Scientist: The target is an archaeal 4-vinyl reductase 4VR domain-containing protein: MERKIRGSILNSYMAYVTKKWGKDGKRLCMSDIGLWGEFRDGNYYQDAIRENILRWMSREKGEEYLRECGKFIVSNLGILSWLVRFADPKTLASKFPKNFSEVYSYGRMETITDKDNEIIIRLFDVNRIKESCDVWHGVCEGALSVTKTPGTVEKTKCAVDGDECCEYRIIY

The starting minibinder has 73 residues: SSEAARRARRLLERALADDDALRATYERYRRENGARISEESFRAALRELAREVEGMSSFAIDLLLLFVFGEAQ

Computed backbone of the complex, before any changes:
Amino acid sequence: MERKIRGSILNSYMAYVTKKWGKDGKRLCMSDIGLWGEFRDGNYYQDAIRENILRWMSREKGEEYLRECGKFIVSNLGILSWLVRFADPKTLASKFPKNFSEVYSYGRMETITDKDNEIIIRLFDVNRIKESCDVWHGVCEGALSVTKTPGTVEKTKCAVDGDECCEYRIIY
Amino acid sequence: SSEAARRARRLLERALADDDALRATYERYRRENGARISEESFRAALRELAREVEGMSSFAIDLLLLFVFGEAQ
Repeated sequence: MERKIRGSILNSYMAYVTKKWGKDGKRLCMSDIGLWGEFRDGNYYQDAIRENILRWMSREKGEEYLRECGKFIVSNLGILSWLVRFADPKTLASKFPKNFSEVYSYGRMETITDKDNEIIIRLFDVNRIKESCDVWHGVCEGALSVTKTPGTVEKTKCAVDGDECCEYRIIY
Repeated sequence: SSEAARRARRLLERALADDDALRATYERYRRENGARISEESFRAALRELAREVEGMSSFAIDLLLLFVFGEAQ
């Protein structure tokens, strides 16, 4: 089965690259992965493109930017972040699996909100490289930041290391 | 340019069309998200979103549809 991801996610990565390293950085990244032109937000692209963007970032700029990139993607919602800020974190978390399948043609997300002040996010068949794990760690942190909820995110399982899923535990 | 953006615009315009439409949208939003925002602030935010929606990323539009109107894209 082909693994595809929506162009809107790829454009979010390019927005981060541009913010950090300018139009020249974006050009170099696109050149490295062998592509020209713009991604269309509503189109689906091979997930290998996403993985190659992340590998470029890790190799050419540093591993530390992957987690920051994940946080940026979630935090950069414009005026919408204002509406999300006042929402309950567990309610937000319960909505993410519903949106996941619209963005990714593969994998599965589960959220567990059974305990007070705890949210567990599980990603099955999603991350194949450590760089993706780092991005998702930042995504979870970005979600807390957007809601102005103080808390911590710990990665507790890693599919790349042989676990059945990647698991992120959010304590707030 | 996108169908999602045009749909989001129509939903925003419908919600802003009159006080009853806004009230229904606000009560749904508040109930669905556990939010603590005033109706006046919610109206102001929707007006800003309506002005910005054509420039929003598809990802942001998907979240808008999900959190404000309860729709997955």

What is the site like?

Colleague: The target offers a largely hydrophobic stretch from Ile73 to Phe96, alongside polar residues such as Arg6, Ser8 and Asn99. All structures and binding changes here are computational predictions, not measurements.

Scientist: I need a binder at least as good as the baseline, our best design so far. Does E32D/E48A/D62S clear that bar?

Colleague: Yes, it is predicted to match it. Neither the start nor this less acidic variant has a reliable placement on the target, so there are no contacts to compare. The start remains the baseline.

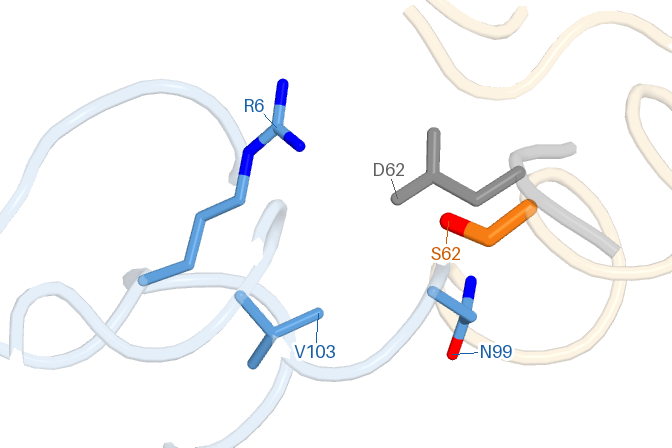
D62S near target Arg6, Asn99 and Val103, with the old side chain gray, the new one orange and target residues blue. Here and below, any dashes link polar atoms that lie close in one sampled model; a bond that most other predictions lack is treated as absent in the text.

Scientist: Evaluate the effect of Y29F/F67L on affinity.

Colleague: Predicted affinity increases greatly. A definite binding mode appears, with binder Phe29 against target Leu83 and binder Leu67 against target Leu92. Removing a hydroxyl and trimming a ring may suit these leucines, though neither substitution is isolated here. This becomes the baseline.

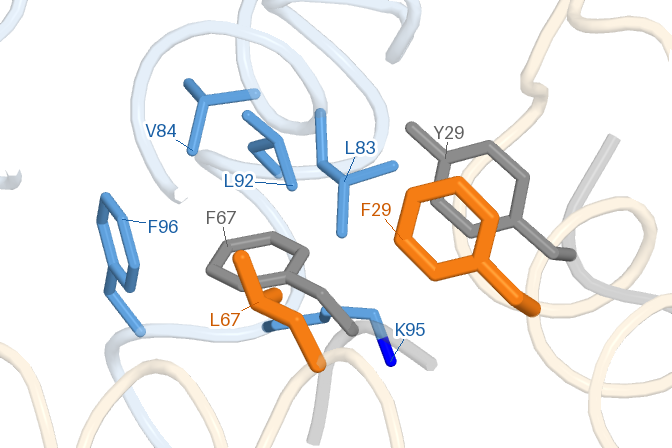
Y29F/F67L with target Leu83, Val84, Leu92, Lys95 and Phe96.

Scientist: What would you anticipate from E32D/E48A?

Colleague: Essentially no predicted change. Binder residue 32 still grazes target Thr91 and Lys95, and Ala48 meets target Ile79 as Glu48 does, suggesting that charge is dispensable. The baseline stays.

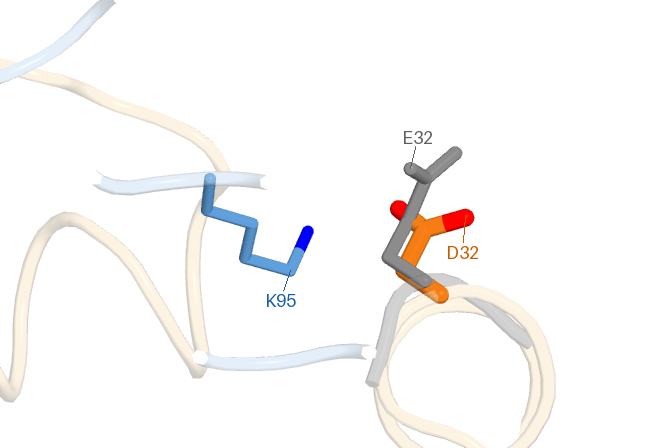
E32D beside target Lys95.

Scientist: Label S1A/L64F as gain, loss or neutral.

Colleague: A large predicted loss. In the baseline, binder Ser1 makes a backbone hydrogen bond to target Asp41, and Leu64 rests on target Leu80. The variant cannot be placed reliably, perhaps because the ring crowds that leucine.

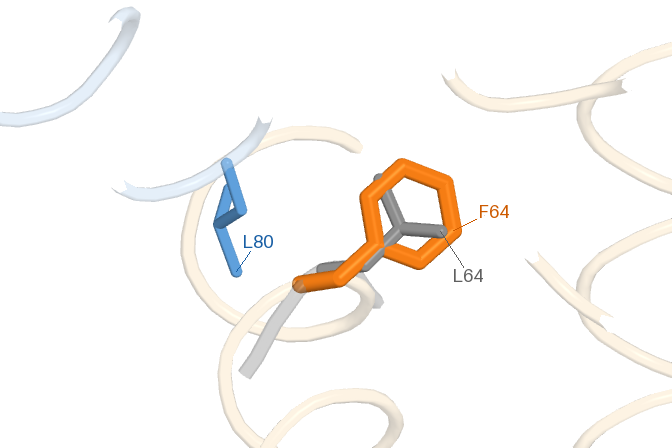
L64F beside target Leu80.

Scientist: Does F42L/E48A/A50V reduce the binder's hold?

Colleague: Yes, the predicted hold is much reduced, and the pose becomes uncertain. Binder Phe42 normally covers target Leu83, while Ala50 has no lasting contact. Since E48A is tolerated earlier, suspicion falls on the lost ring or on valine, a poorer helix former than alanine.

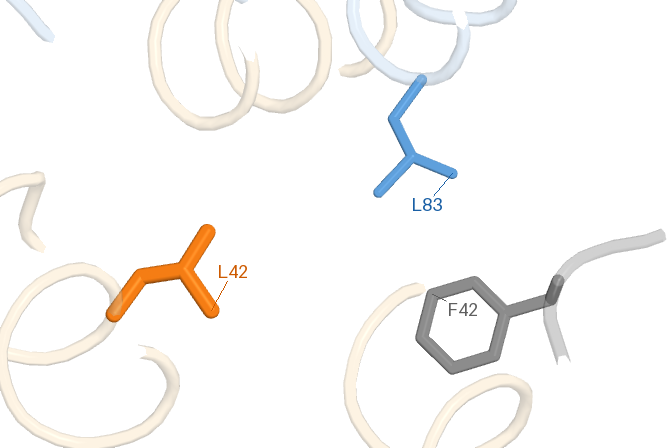
F42L beside target Leu83, with the variant overlaid on the earlier pose.

Scientist: Explain briefly how E52L/F59M/L67V changes binding.

Colleague: It severely erodes predicted binding, leaving no dependable pose. In the baseline, Glu52 skims target Ile79, Phe59 lies against target Ile73, Val74 and Leu77, and Leu67 meets target Leu92. Methionine lacks the flat ring and valine has less reach, so either could loosen the packing.

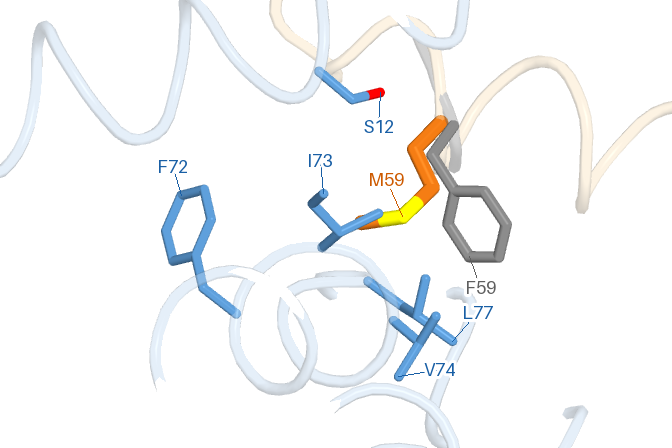
F59M overlaid on the earlier pose, near target Ile73, Val74 and Leu77.

Scientist: Does D62F/L67F at least match the baseline?

Colleague: No, it is predicted to fall short, with an uncertain placement. Phenylalanine cannot reproduce binder Asp62's hydrogen bond to target Ser8, and restoring Phe67 may fit less well beside target Leu92.

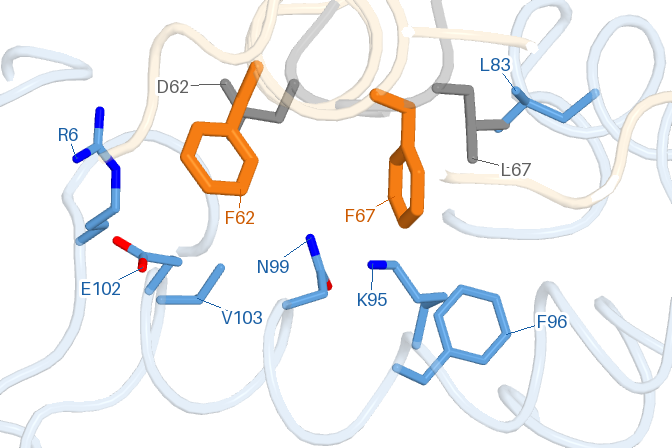
D62F/L67F with target Arg6, Leu83, Lys95, Phe96 and Asn99.

Scientist: How does G34R/E54D/L66F affect affinity?

Colleague: Modelled affinity decreases sharply, and no clear pose remains. In the baseline, Gly34 brushes the target around Asp88, Glu54 has no steady partner, and Leu66 leans on target Asn99. A rigid ring at 66 might clash, or aspartate might weaken the binder's third helix.

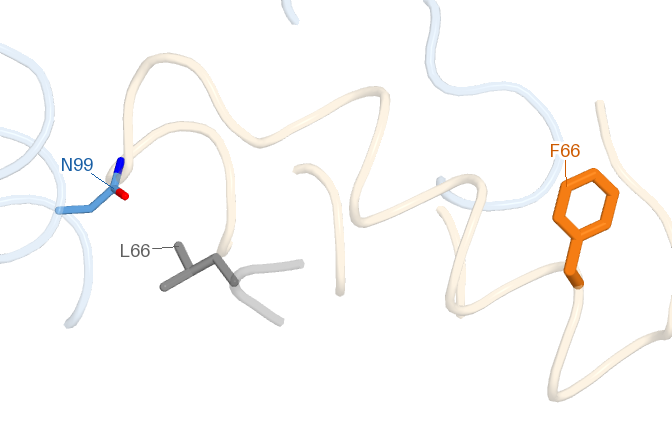
L66F beside target Asn99, with the variant overlaid on the earlier pose.

Scientist: What would you expect from R36V/A45W/F59M?

Colleague: A steep predicted decline, with no settled pose. Baseline Arg36 hydrogen-bonds backbone to backbone with target Phe86, and Ala45 sits against target Trp82 and Leu83. Valine could distort the loop, and tryptophan could overfill the space. The ring at binder position 59 also disappears again.

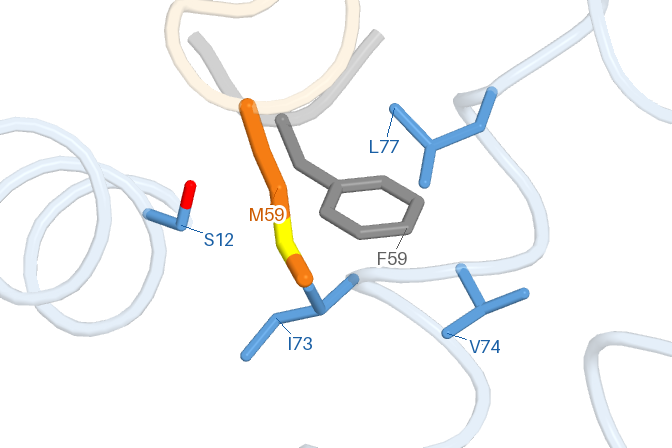
F59M with target Ser12, Ile73, Val74 and Leu77.

Scientist: Is I37F/Q73S a gain, a loss or neutral?

Colleague: A large computed loss. Both positions lie in binder loops: Ile37 rests on target Phe86, and Gln73 makes a backbone hydrogen bond to target Arg6. The variant's placement is unreliable. Serine could in principle keep a backbone bond, which tentatively implicates the bulkier Phe37.

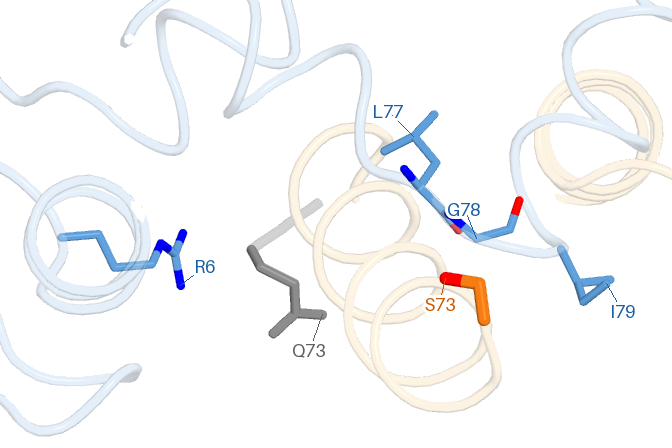
Q73S overlaid on the earlier pose, with target Arg6, Leu77, Gly78 and Ile79.

Scientist: Does A35V/L49F weaken the hold?

Colleague: Yes, the expected hold is far weaker. Baseline Ala35 only brushes target Phe86 and Ala87, whereas Leu49 nestles against target Ile79 and Leu80. Both substitutions add bulk, so crowding may explain why the variant finds no convincing pose.

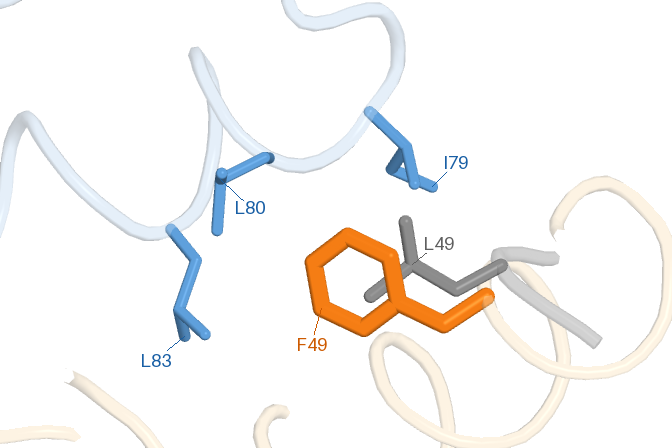
L49F with target Ile79, Leu80 and Leu83.

Scientist: What does A45I/F59Y/I61V do?

Colleague: It boosts predicted binding and becomes the baseline. Binder Ile45 still meets target Trp82 and Leu83, Tyr59 still meets target Ile73, Val74 and Leu77, and position 61 remains without a steady contact. The unchanged partners do not explain the gain, though isoleucine may bury more hydrophobic surface while tyrosine preserves the ring.

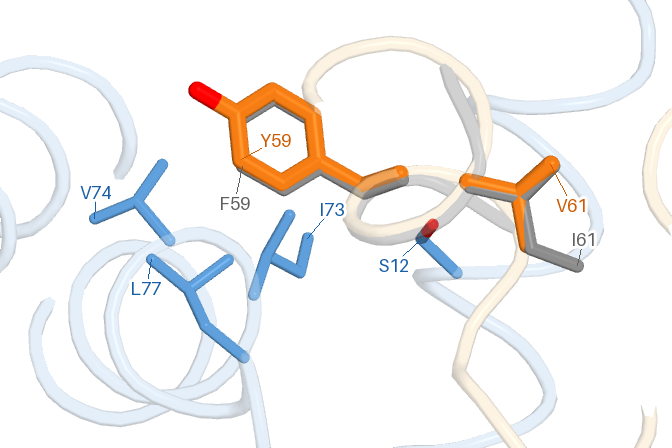
F59Y/I61V with target Ser12, Ile73, Val74 and Leu77.

Scientist: Is F29M/F42L/A72L at least as good as that baseline?

Colleague: No, it is predicted to fall far short, without a trustworthy pose. It removes two binder rings that lie on target Leu83, plausibly stripping away important packing. It also enlarges binder Ala72, which sits against the target's charged Glu102.

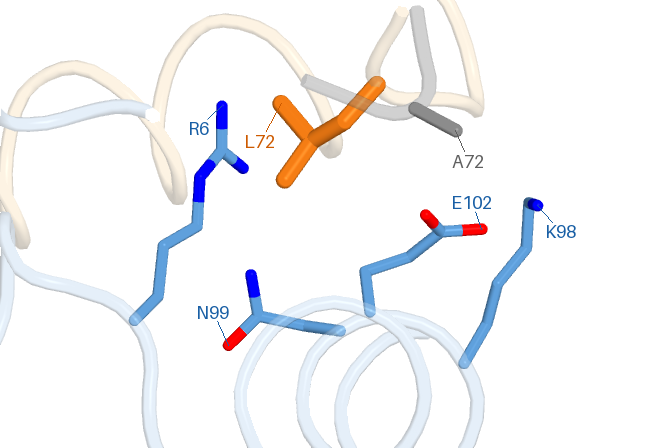
A72L with target Arg6, Lys98, Asn99 and Glu102.

Scientist: Evaluate G34R/D62S/L66M for affinity.

Colleague: Predicted affinity increases, and all three carry forward. Binder residue 66 moves from target Asn99 to Lys95 and Phe96, where flexible methionine may find better nonpolar packing. Binder Arg34 only skims target Phe86, Asp88 and Thr91.

There are costs. Binder Ser62 gives up aspartate's salt bridge to target Arg6 and hydrogen bond to target Ser8. Binder Asn33 also loses target Leu92, and Leu67 loses target Lys95. The contacts thus explain the gain only partly, and no single substitution earns the credit.

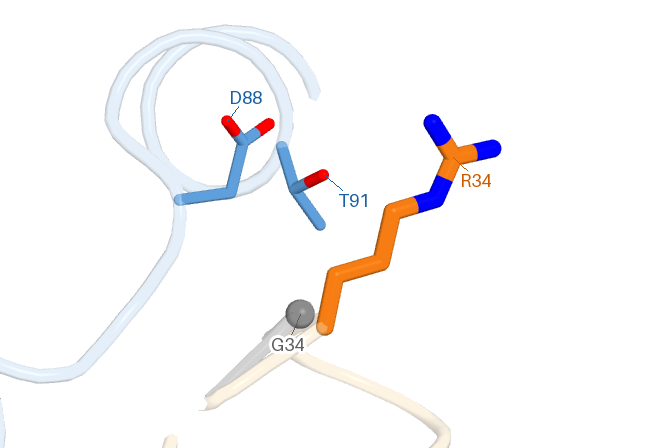
G34R near target Asp88 and Thr91.

Scientist: What outcome would you anticipate for R34Y/A60V/L64E?

Colleague: A large predicted decline, with no reliable pose. Baseline Arg34 is peripheral, but Ala60 touches target Leu77 and Leu64 touches target Leu80. Burying glutamate's charge against leucine is probably costly, and valine may add crowding. The baseline stays.

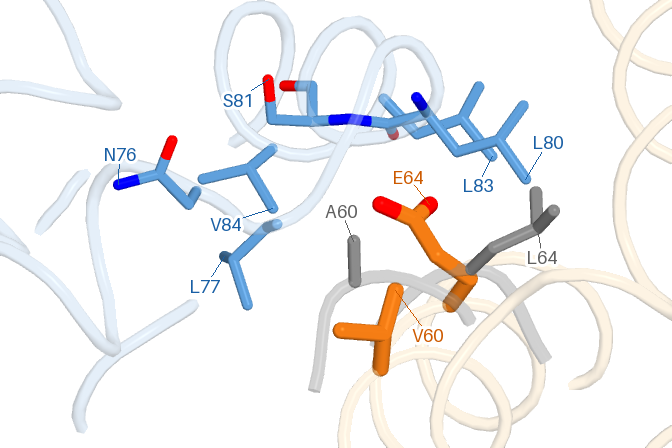
A60V/L64E with target Leu77, Leu80, Leu83 and Val84.

Scientist: Which design is best overall?

Colleague: The one carrying Y29F/G34R/A45I/F59Y/I61V/D62S/L66M/F67L, which has a confidently modelled interface and is predicted to bind far better than the start: SSEAARRARRLLERALADDDALRATYERFRRENRARISEESFRAILRELAREVEGMSSYAVSLLLMLVFGEAQ

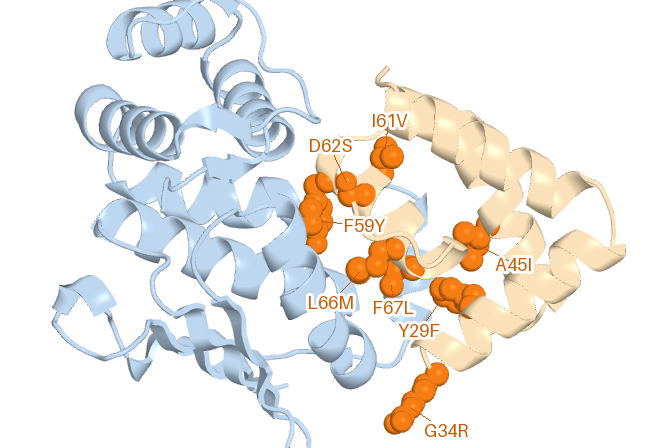
The final complex, with the target pale blue, the binder pale orange and side chains that differ from the start as orange spheres.

Scientist: So what does this target want from a binder?

Colleague: The predictions favor closely fitted hydrophobic side chains. The binder's aromatic Phe29 and Phe42 meet target Leu83, and Tyr59 meets target Val74 and Leu77. Its aliphatic Ile45, Leu49, Leu63 and Leu64, with small Ala60, cover the target between Leu77 and Leu83. Binder Ile37 meets target Phe86, Leu67 meets target Leu92, and flexible Met66 reaches target Lys95 and Phe96.

Hydrogen bonds supplement that packing, from the backbones of binder Asn33 and Arg36 to target Asp88 and Phe86, and from binder Ser58 to target Asp41. Acidic side chains at binder positions 48 and 62 appear optional.

Because the substitutions come in groups, rules for single positions remain inferences. Within that limit, the predictions disfavor removing the binder's rings at 29, 42 or 59, adding rings at 37, 45, 49, 64, 66 or 67, and placing a charge at 64.